The target was a bacterial nuclear transport factor 2 family protein.

Target sequence: MHTRISLMLAVGLLWATSAEAGWRAGTPQAAEAVQEPRIAAVLARAMAMDQAILAHDAAAFTGFFTEDAVVNNPFNKVARKADAERNMRTGLIDYTSLERTIDYAALRGAHEVVLMGEEVLTPVRKAKFAGKTVRRRITEVWTDVSGEWKLAIRQATIYAAD

Starting nanobody (VHH), numbered sequentially and not by an antibody scheme: DVQLVESGGGLVQPGGSLRLSCAASGFTSSNVVMGWFRQAPGKEREFIGAINWKSGKTYYAVSEKGRFTISRDNSKNTLYLQMNSLRPEDTAVYYCAALEVTENGGLFILRKYWGQGTLVTVSS

Backbone model:
Amino acid sequence: MHTRISLMLAVGLLWATSAEAGWRAGTPQAAEAVQEPRIAAVLARAMAMDQAILAHDAAAFTGFFTEDAVVNNPFNKVARKADAERNMRTGLIDYTSLERTIDYAALRGAHEVVLMGEEVLTPVRKAKFAGKTVRRRITEVWTDVSGEWKLAIRQATIYAAD
Amino acid sequence: DVQLVESGGGLVQPGGSLRLSCAASGFTSSNVVMGWFRQAPGKEREFIGAINWKSGKTYYAVSEKGRFTISRDNSKNTLYLQMNSLRPEDTAVYYCAALEVTENGGLFILRKYWGQGTLVTVSS
């Protein structure tokens, strides 16, 4: 029971440190939009999803999706939840950095929030454009009909690499 | 440091009413959304509703049917949950929560805070 405890404690303390997630507002509208509670909640969910991507946790990543979610993805395909999970497990989604700029955030009815903007990211290993700086335009539709905010629709289109 | 301290939980009979309070302190931003969650034994935590701290505008869960009312008193830095027509299935630990948005050099950072919870038991 009492073995080399001091080493295990040091390892345990290291996992507790994580950087706080953040985003940038690319427009005054996006900066003001966080005053709406539902938009703030969706941004919190989007940041948590981005942390799951950076942690390479495929189950956590797609846990943010609705069961019928669809992604018009950076590989120019329409992917489902299971496809997105597999793409991360196989190394097609593998990034060391991922930063969001939100240009537009708005309610679209009682149960939908739309985010639009840009992602800047660094793919590595087997991912497309590994080692380059990739820029893509994104659109996301989040919904709370399940009782929590989940991603229902995402578009991510690469417009520059390097 | 941000602190959220719930109070007002206890035992209440079916059909009764109860008001929960959440004393809040330590925010560094005026851009705060506060809200209430509950967790019944063996179930996942359930969102009840939220309020924008600055504007006072409220938002309730899709499933909420008007028995609960969220309000706040800015002079006391206190969030309230008024619960009416209570039923045994409302038995849960009730949590106060906050989302604080801060901005530094153009970067928006969101921090989440939770209270310790207050138990509400609805039973005859």
């Amino acid at each position: 029971m009492h073995t080399r405890i001091s080493l295990m404690l040091a390892v345990g303390l290291l996992w507790a440190t994580s950087a706080e997630a953040g985003w940038r507002a690319g427009t005054p509208q996006a900066a003001e939009a966080v005053q709406e509670p539902r938009i703030a909640a969706v941004l919190a969910r989007a940041m948590a999803m981005d942390q799951a991507i950076l942690a390479h946790d495929a189950a956590a990543f797609t846990g943010f999706f609705t069961e019928d979610a669809v992604v018009n993805n950076p590989f120019n395909k329409v992917a489902r939840k299971a496809d997105a999970e597999r793409n991360m497990r196989t190394g097609l989604i593998d990034y060391t950095s991922l930063e969001r700029t939100i240009d537009y955030a708005a309610l679209r009815g009682a149960h939908e929030v739309v985010l639009m903007g840009e992602e800047v990211l660094t793919p590595v290993r087997k991912a497309k454009f590994a080692g380059k700086t990739v820029r893509r335009r994104i659109t996301e539709v989040w919904t709370d009909v399940s009782g929590e905010w989940k991603l229902a629709i995402r578009q991510a289109t690469i417009y520059a690499a390097d | 440091d941000v602190q959220l301290v719930e109070s007002g939980g206890g035992l209440v009979q079916p059909g009764g009413s109860l008001r929960l309070s959440c004393a809040a302190s330590g925010f560094t931003s005026s851009n705060v959304v506060m809200g209430w969650f509950r967790q019944a034994p063996g179930k996942e935590r359930e969102f009840i509703g939220a309020i924008n701290w600055k504007s006072g505008k409220t938002y309730y869960a899709v499933s909420e049917k008007g028995r609960f009312t969220i309000s706040r008193d800015n002079s006391k830095n206190t969030l309230y949950l008024q619960m009416n027509s209570l039923r045994p299935e409302d038995t849960a630990v009730y949590y106060c929560a906050a989302l604080e948005v801060t901005e530094n050099g153009g970067l928006f950072i969101l921090r989440k805070y939770w209270g310790q919870g207050t138990l509400v038991t609805v039973s005859s």

All structures and binding effects described here were computed, and none should be taken as an experimental result.

With p.Tyr59Arg + p.Leu99Phe made in the starting design, the initial parent, recognition of the target was predicted to deteriorate sharply. Binder Tyr59 in CDR2 had lain against target Arg38 and hydrogen-bonded to Asp144, while Leu99 in CDR3 had touched target Ala40. The variant could not be placed reliably, so charge repulsion near Arg38 and crowding near Ala40 remained only possible causes.

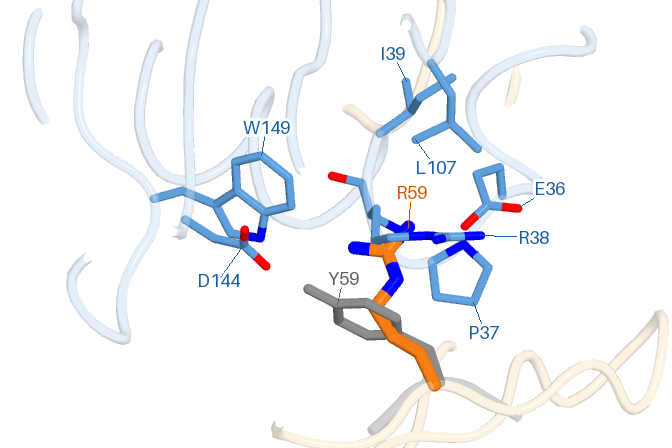
The p.Tyr59Arg mutation laid onto the parent's pose near target Pro37, Arg38, Asp144 and Trp149, with the old side chain gray, the new one orange and target residues blue. Here and below, any dashes link polar atoms that lie close in one sampled model; the text goes by what most predictions agree on, which may be fewer bonds.

For p.Val33Lys + p.Ile109Leu, predicted binding went down steeply. Val33 in CDR1 had rested on target Pro37, and Ile109 in CDR3 on target Glu20. A long, charged lysine plausibly suited the nonpolar proline ring poorly, but no dependable complex emerged and neither mutation was tested alone.

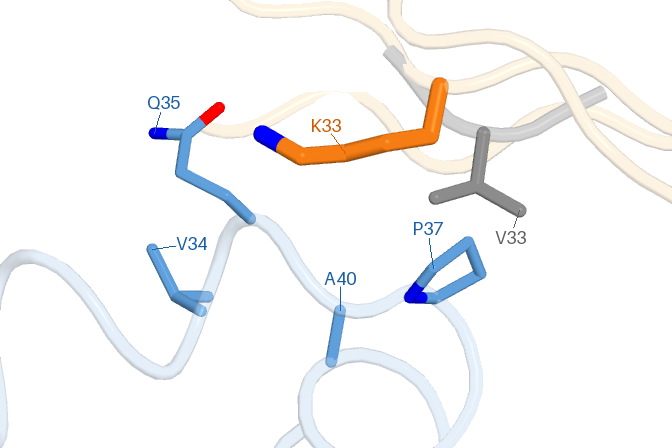
The p.Val33Lys mutation beside target Val34, Gln35, Pro37 and Ala40.

The mutation p.Leu107Val weakened predicted binding. This CDR3 leucine had lain along target Gly22, Trp23 and Arg24. The shorter valine may have covered that stretch less well, although its position was too uncertain to tell.

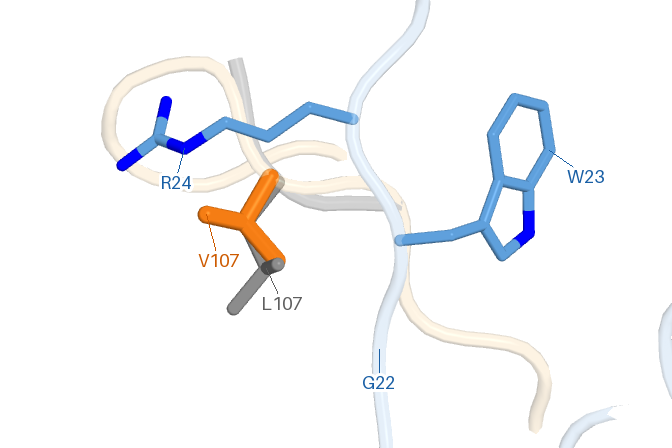
The p.Leu107Val mutation with target Gly22, Trp23 and Arg24.

When the binder carried p.Val101Tyr + p.Gly106Ser, its computed affinity fell greatly. Within CDR3, Val101 had contacted target Val34, and Gly106 had only grazed target Trp23, Arg24 and Ala25. Both replacements added bulk, and losing glycine could have restricted the loop, but there was no credible pose against which to check either idea.

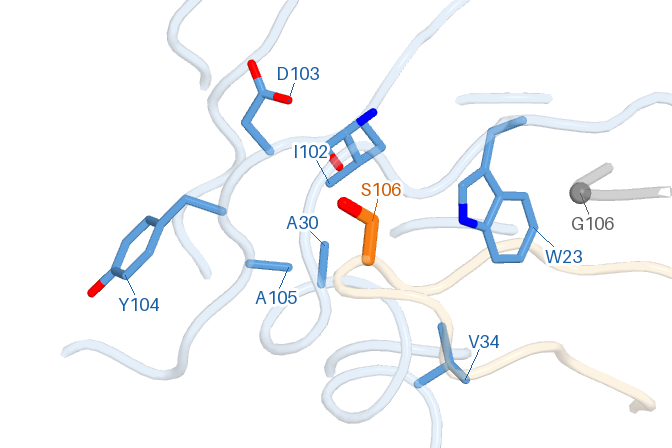
The p.Gly106Ser mutation superimposed on the parent's pose, with target residues including Trp23, Ala30 and Val34.

Once p.Leu110Ile was made, modelled recognition improved greatly. The CDR3 leucine had contacted target Trp23 and Ala44; isoleucine kept both and also reached Ala40 and Leu43. Because the two side chains are isomers, the gain probably came from shape, with branching nearer the backbone fitting this nonpolar patch better. The variant became the parent.

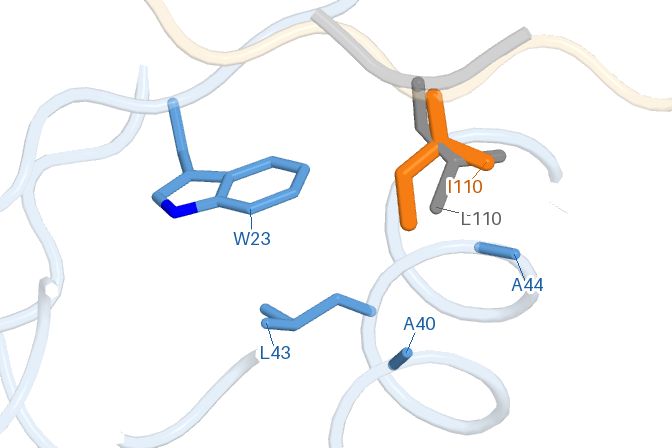
The p.Leu110Ile mutation among target Trp23, Ala40, Leu43 and Ala44.

In the trial of p.Gly105Ile, predicted binding went down. This CDR3 position kept its backbone hydrogen bond to target Arg24, but the new side chain found nothing to rest on. Hydrogen bonds appeared elsewhere, while binder Phe108 lost contact with target Ala31. An exposed hydrophobic group or a strained loop may have outweighed the gains.

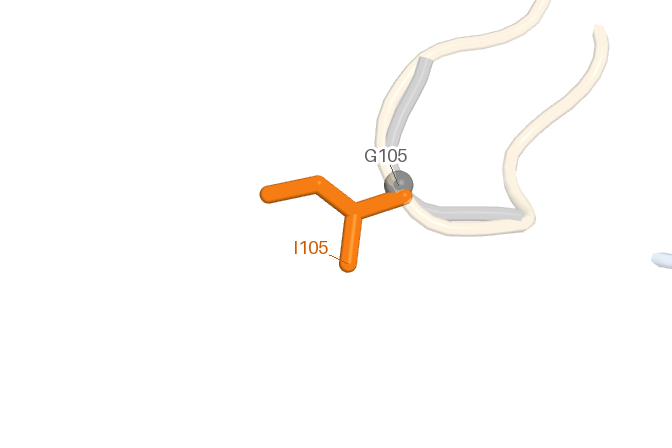
The p.Gly105Ile mutation, with no target residue near enough to be drawn.

The mutation p.Asn52Tyr reduced modelled binding. Asn52 in CDR2 had hydrogen-bonded to the backbone of target Gln35 and leaned on Pro37. Tyrosine touched both residues without making that bond, and binder Val101 parted from target Val34. The small amide apparently supplied something that a ring could not replace.

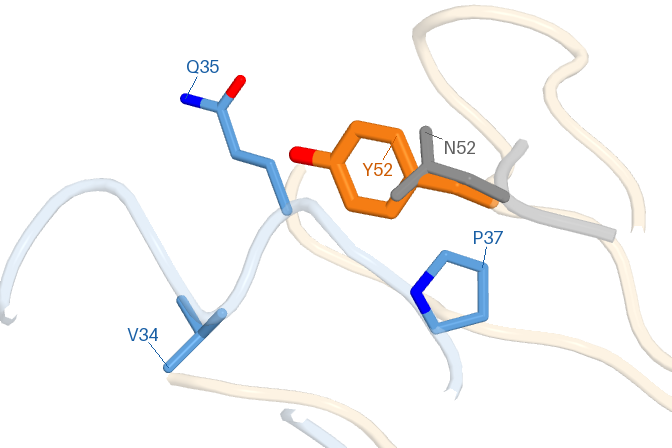
The p.Asn52Tyr mutation near target Val34, Gln35 and Pro37.

With the binder carrying p.Asn52Thr + p.Phe108Trp, affinity was expected to fall sharply. Phe108 in CDR3 had paired its backbone with that of target Trp23 and nestled against Trp23, Ala25 and Ala31. Tryptophan might have been too large there, or threonine too short to bond with target Gln35; the variant yielded no trustworthy arrangement to settle the matter.

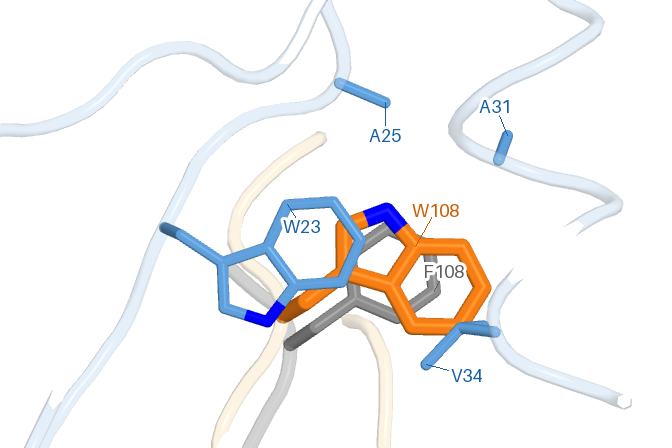
The p.Phe108Trp mutation with target Trp23, Ala25, Ala31 and Val34.

When p.Leu107Trp was made, predicted recognition deteriorated. Tryptophan retained the contacts with target Gly22, Trp23 and Arg24 and added target Glu99, so the contacts did not explain the loss. Both a smaller and a larger hydrophobic residue had now fared worse than leucine.

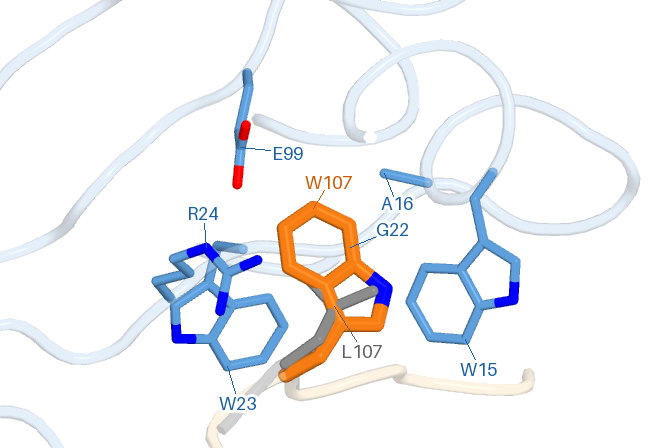
The p.Leu107Trp mutation with target residues including Gly22, Trp23, Arg24 and Glu99.

For p.Asn52Trp, computed binding dropped steeply. The indole spread across target Val34 to Pro37 but lacked the bond to the Gln35 backbone. Binder Tyr59 gained a hydrogen bond to target Asp144 and lost contact with Pro37. As with tyrosine at position 52, broader coverage seemed a poor exchange for a well-placed polar group.

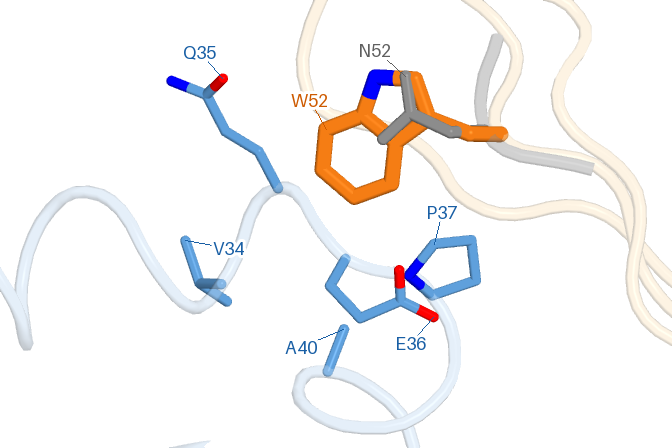
The p.Asn52Trp mutation alongside target Val34, Gln35, Glu36 and Pro37.

The combination p.Asn31Arg + p.Lys112Leu greatly improved predicted binding. In CDR1, Arg31 settled against target Gln35, which asparagine had only brushed. In CDR3, Leu112 met target Ala44 and Met47, a nonpolar surface suited to leucine, whereas lysine had lacked a steady partner. The binder also shifted: its Val32 backbone bonded to target Gln35 and its Val33 reached Gln35 and Ala40, while its Val62, Leu99 and Val101 left target His111, Ala41 and Val34, respectively. Neither mutation could be credited alone, and both joined Ile110 in the new parent.

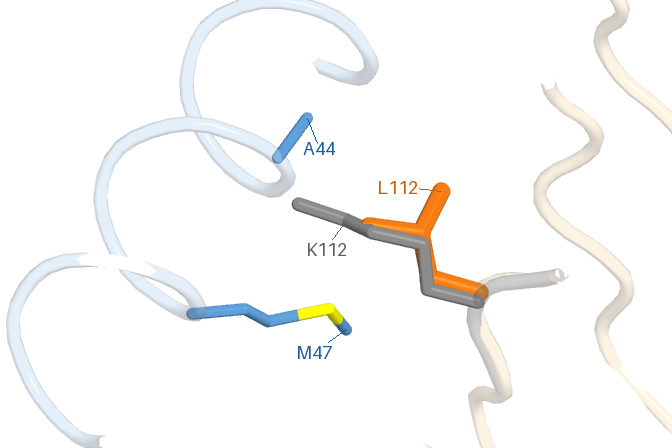
The p.Lys112Leu mutation near target Ala44 and Met47, with the previous binder laid onto the new pose.

When the binder carried p.Tyr59Glu + p.Ile109Asn, its predicted affinity held roughly steady. Glu59 gave up tyrosine's hydrogen bonds to target Asp144 and Trp149 but formed a salt bridge with Arg38, while Asn109 largely let go of target Arg24. Binder Ile110 lost target Met47, and framework Glu44 gained salt bridges to target Arg45 and Lys150. Gains and losses may have cancelled, and the parent was retained.

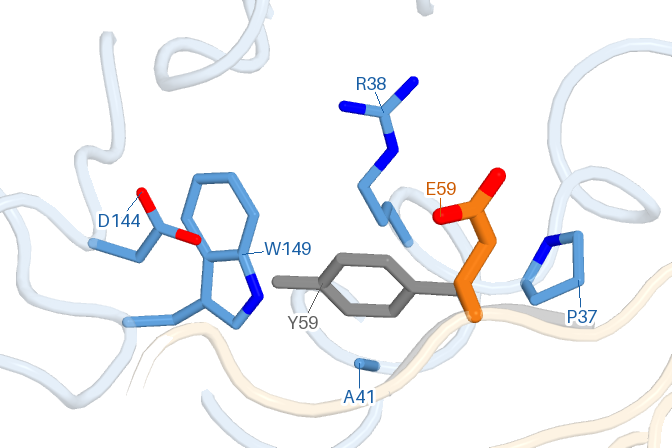
The p.Tyr59Glu mutation amid target Pro37, Arg38, Ala41, Asp144 and Trp149.

With p.Leu107Glu + p.Ile110Leu made, modelled recognition continued essentially unaltered. Glu107 formed a salt bridge with target Arg24, which Leu107 scarcely reached in the shifted pose. Leu110 kept the backbone pairing with target Trp23 but lost Ala25, Leu43 and Met47, and binder Val32 and Leu99 also shed contacts. Either the salt bridge compensated or these losses mattered little; neither mutation was kept.

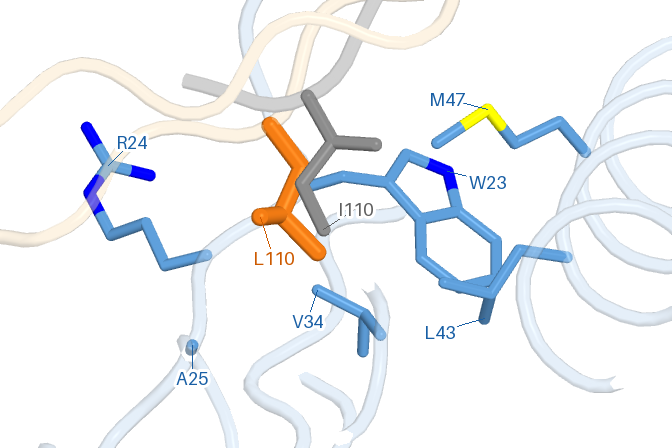
The p.Ile110Leu mutation with target residues including Trp23, Ala25, Leu43 and Met47.

For p.Leu107Glu alone, predicted binding stayed about level, and the parent stood. Glutamate again paired with target Arg24, perhaps earning no more than it cost to strip water from the charges. By comparison with the preceding trial, isoleucine's advantage over leucine at binder position 110 appeared to have faded in this setting.

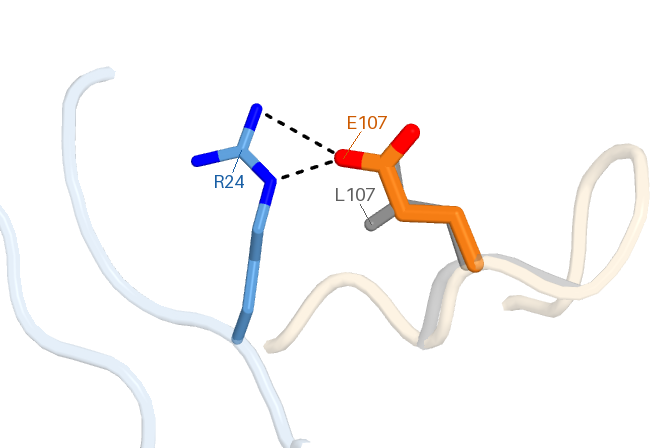
The p.Leu107Glu mutation beside target Arg24.

The pair p.Leu99Gly + p.Phe108Tyr severely weakened computed binding. Binder Leu99 had covered target Ala40 and Leu43, while Phe108, now backbone-paired with target Ala25, had also contacted Thr27, Pro28 and Ala31. Glycine removed a nonpolar side chain and tyrosine added a hydroxyl that might have been hard to accommodate, but without a reliable structure the cause stayed open.

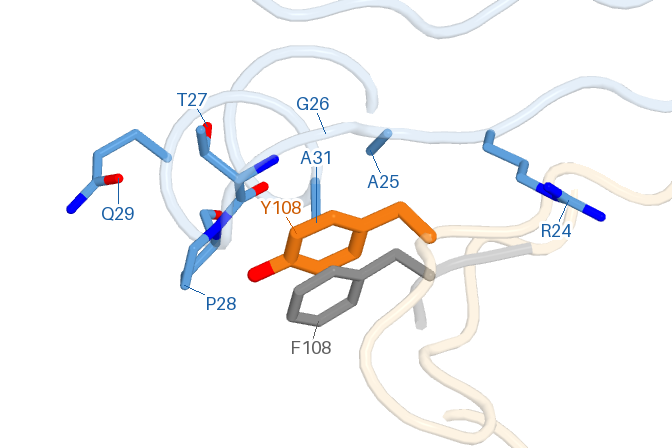
The p.Phe108Tyr mutation overlaid on the parent's pose, with target residues including Ala25, Thr27, Pro28 and Ala31.

With the binder carrying p.Val33Tyr + p.Asn52His, affinity was predicted to fall greatly. Binder Val33 and Asn52 had both sat against target Gln35 and Pro37. Larger rings could have crowded this spot and disrupted the asparagine's former bonding site, though no convincing placement was obtained.

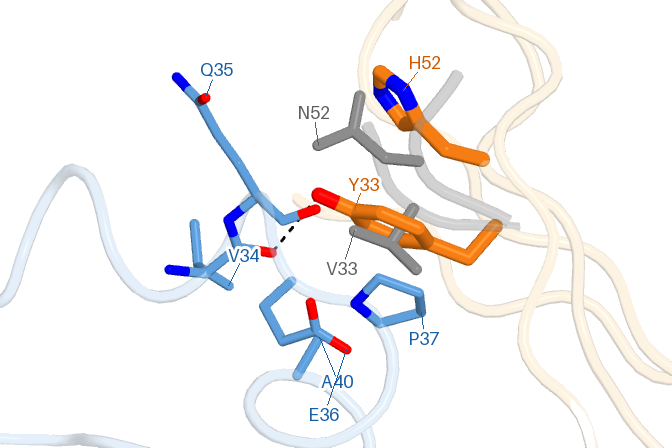
The p.Val33Tyr + p.Asn52His mutations near target Val34 to Pro37 and Ala40.

After p.Leu99Trp + p.Phe108Ile was introduced, predicted recognition deteriorated sharply. Trp99 hydrogen-bonded to the backbone of target Ala40 but lost Leu43; Ile108 kept the pairing with target Ala25 but lost Thr27 and Pro28. The pose moved, and binder Ile110 exchanged target Arg24 and Met47 for Val34. Poorer packing across CDR3 was a likely cause, attributable to neither mutation alone.

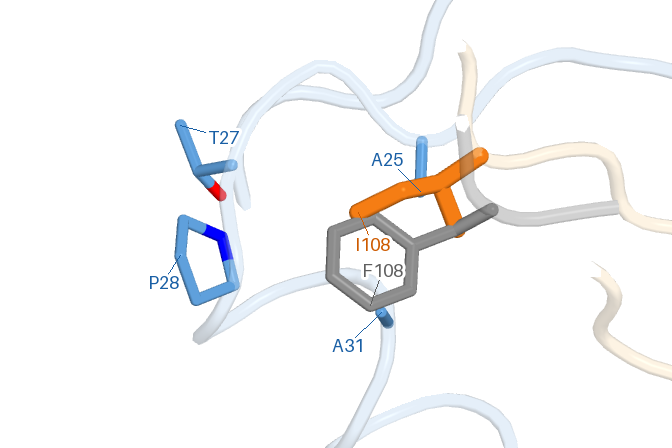
The p.Phe108Ile mutation with target Ala25, Thr27, Pro28 and Ala31.

For p.Leu112Ile, modelled binding stayed much the same. Isoleucine contacted target Ala44 and Met47 as leucine had, suggesting that this surface accepted either branching pattern. The parent was kept.

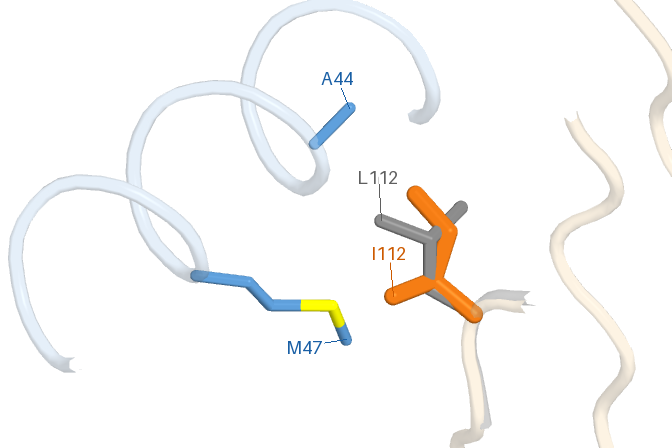
The p.Leu112Ile mutation beside target Ala44 and Met47.

The best design of the series carried p.Asn31Arg + p.Leu110Ile + p.Lys112Leu. It was predicted to bind far better than the start, through a confidently modelled interface.

Final sequence: DVQLVESGGGLVQPGGSLRLSCAASGFTSSRVVMGWFRQAPGKEREFIGAINWKSGKTYYAVSEKGRFTISRDNSKNTLYLQMNSLRPEDTAVYYCAALEVTENGGLFIIRLYWGQGTLVTVSS

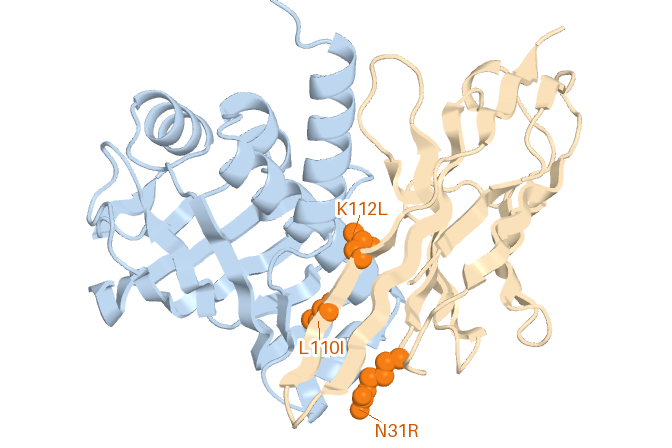
The whole final complex, with the target pale blue, the binder pale orange and the side chains that differ from the start as orange spheres.

Overall, the predictions favored a CDR3 that paired its backbone with the target strand at Trp23 and Ala25 and laid aliphatic side chains over the helical face formed by Ala40, Leu43, Ala44 and Met47. In the binder this meant leucine at 99, phenylalanine at 108, isoleucine at 110 (clearly preferred only before the pose shifted) and leucine or isoleucine at 112. Around target Gln35 and Pro37, they favored the binder's compact Val33 and hydrogen-bonding Asn52, along with Arg31, which was tested only together with Leu112. Binder Tyr59 engaged target Arg38, Asp144 and Trp149, although glutamate was tolerated there alongside Asn109. New salt bridges brought no net predicted gain. The changes to avoid were large aromatics at 52, isoleucine in place of Gly105 and, in the earlier pose, valine or tryptophan at 107; paired mutations also cautioned, less specifically, against altering Val33, Leu99 or Phe108.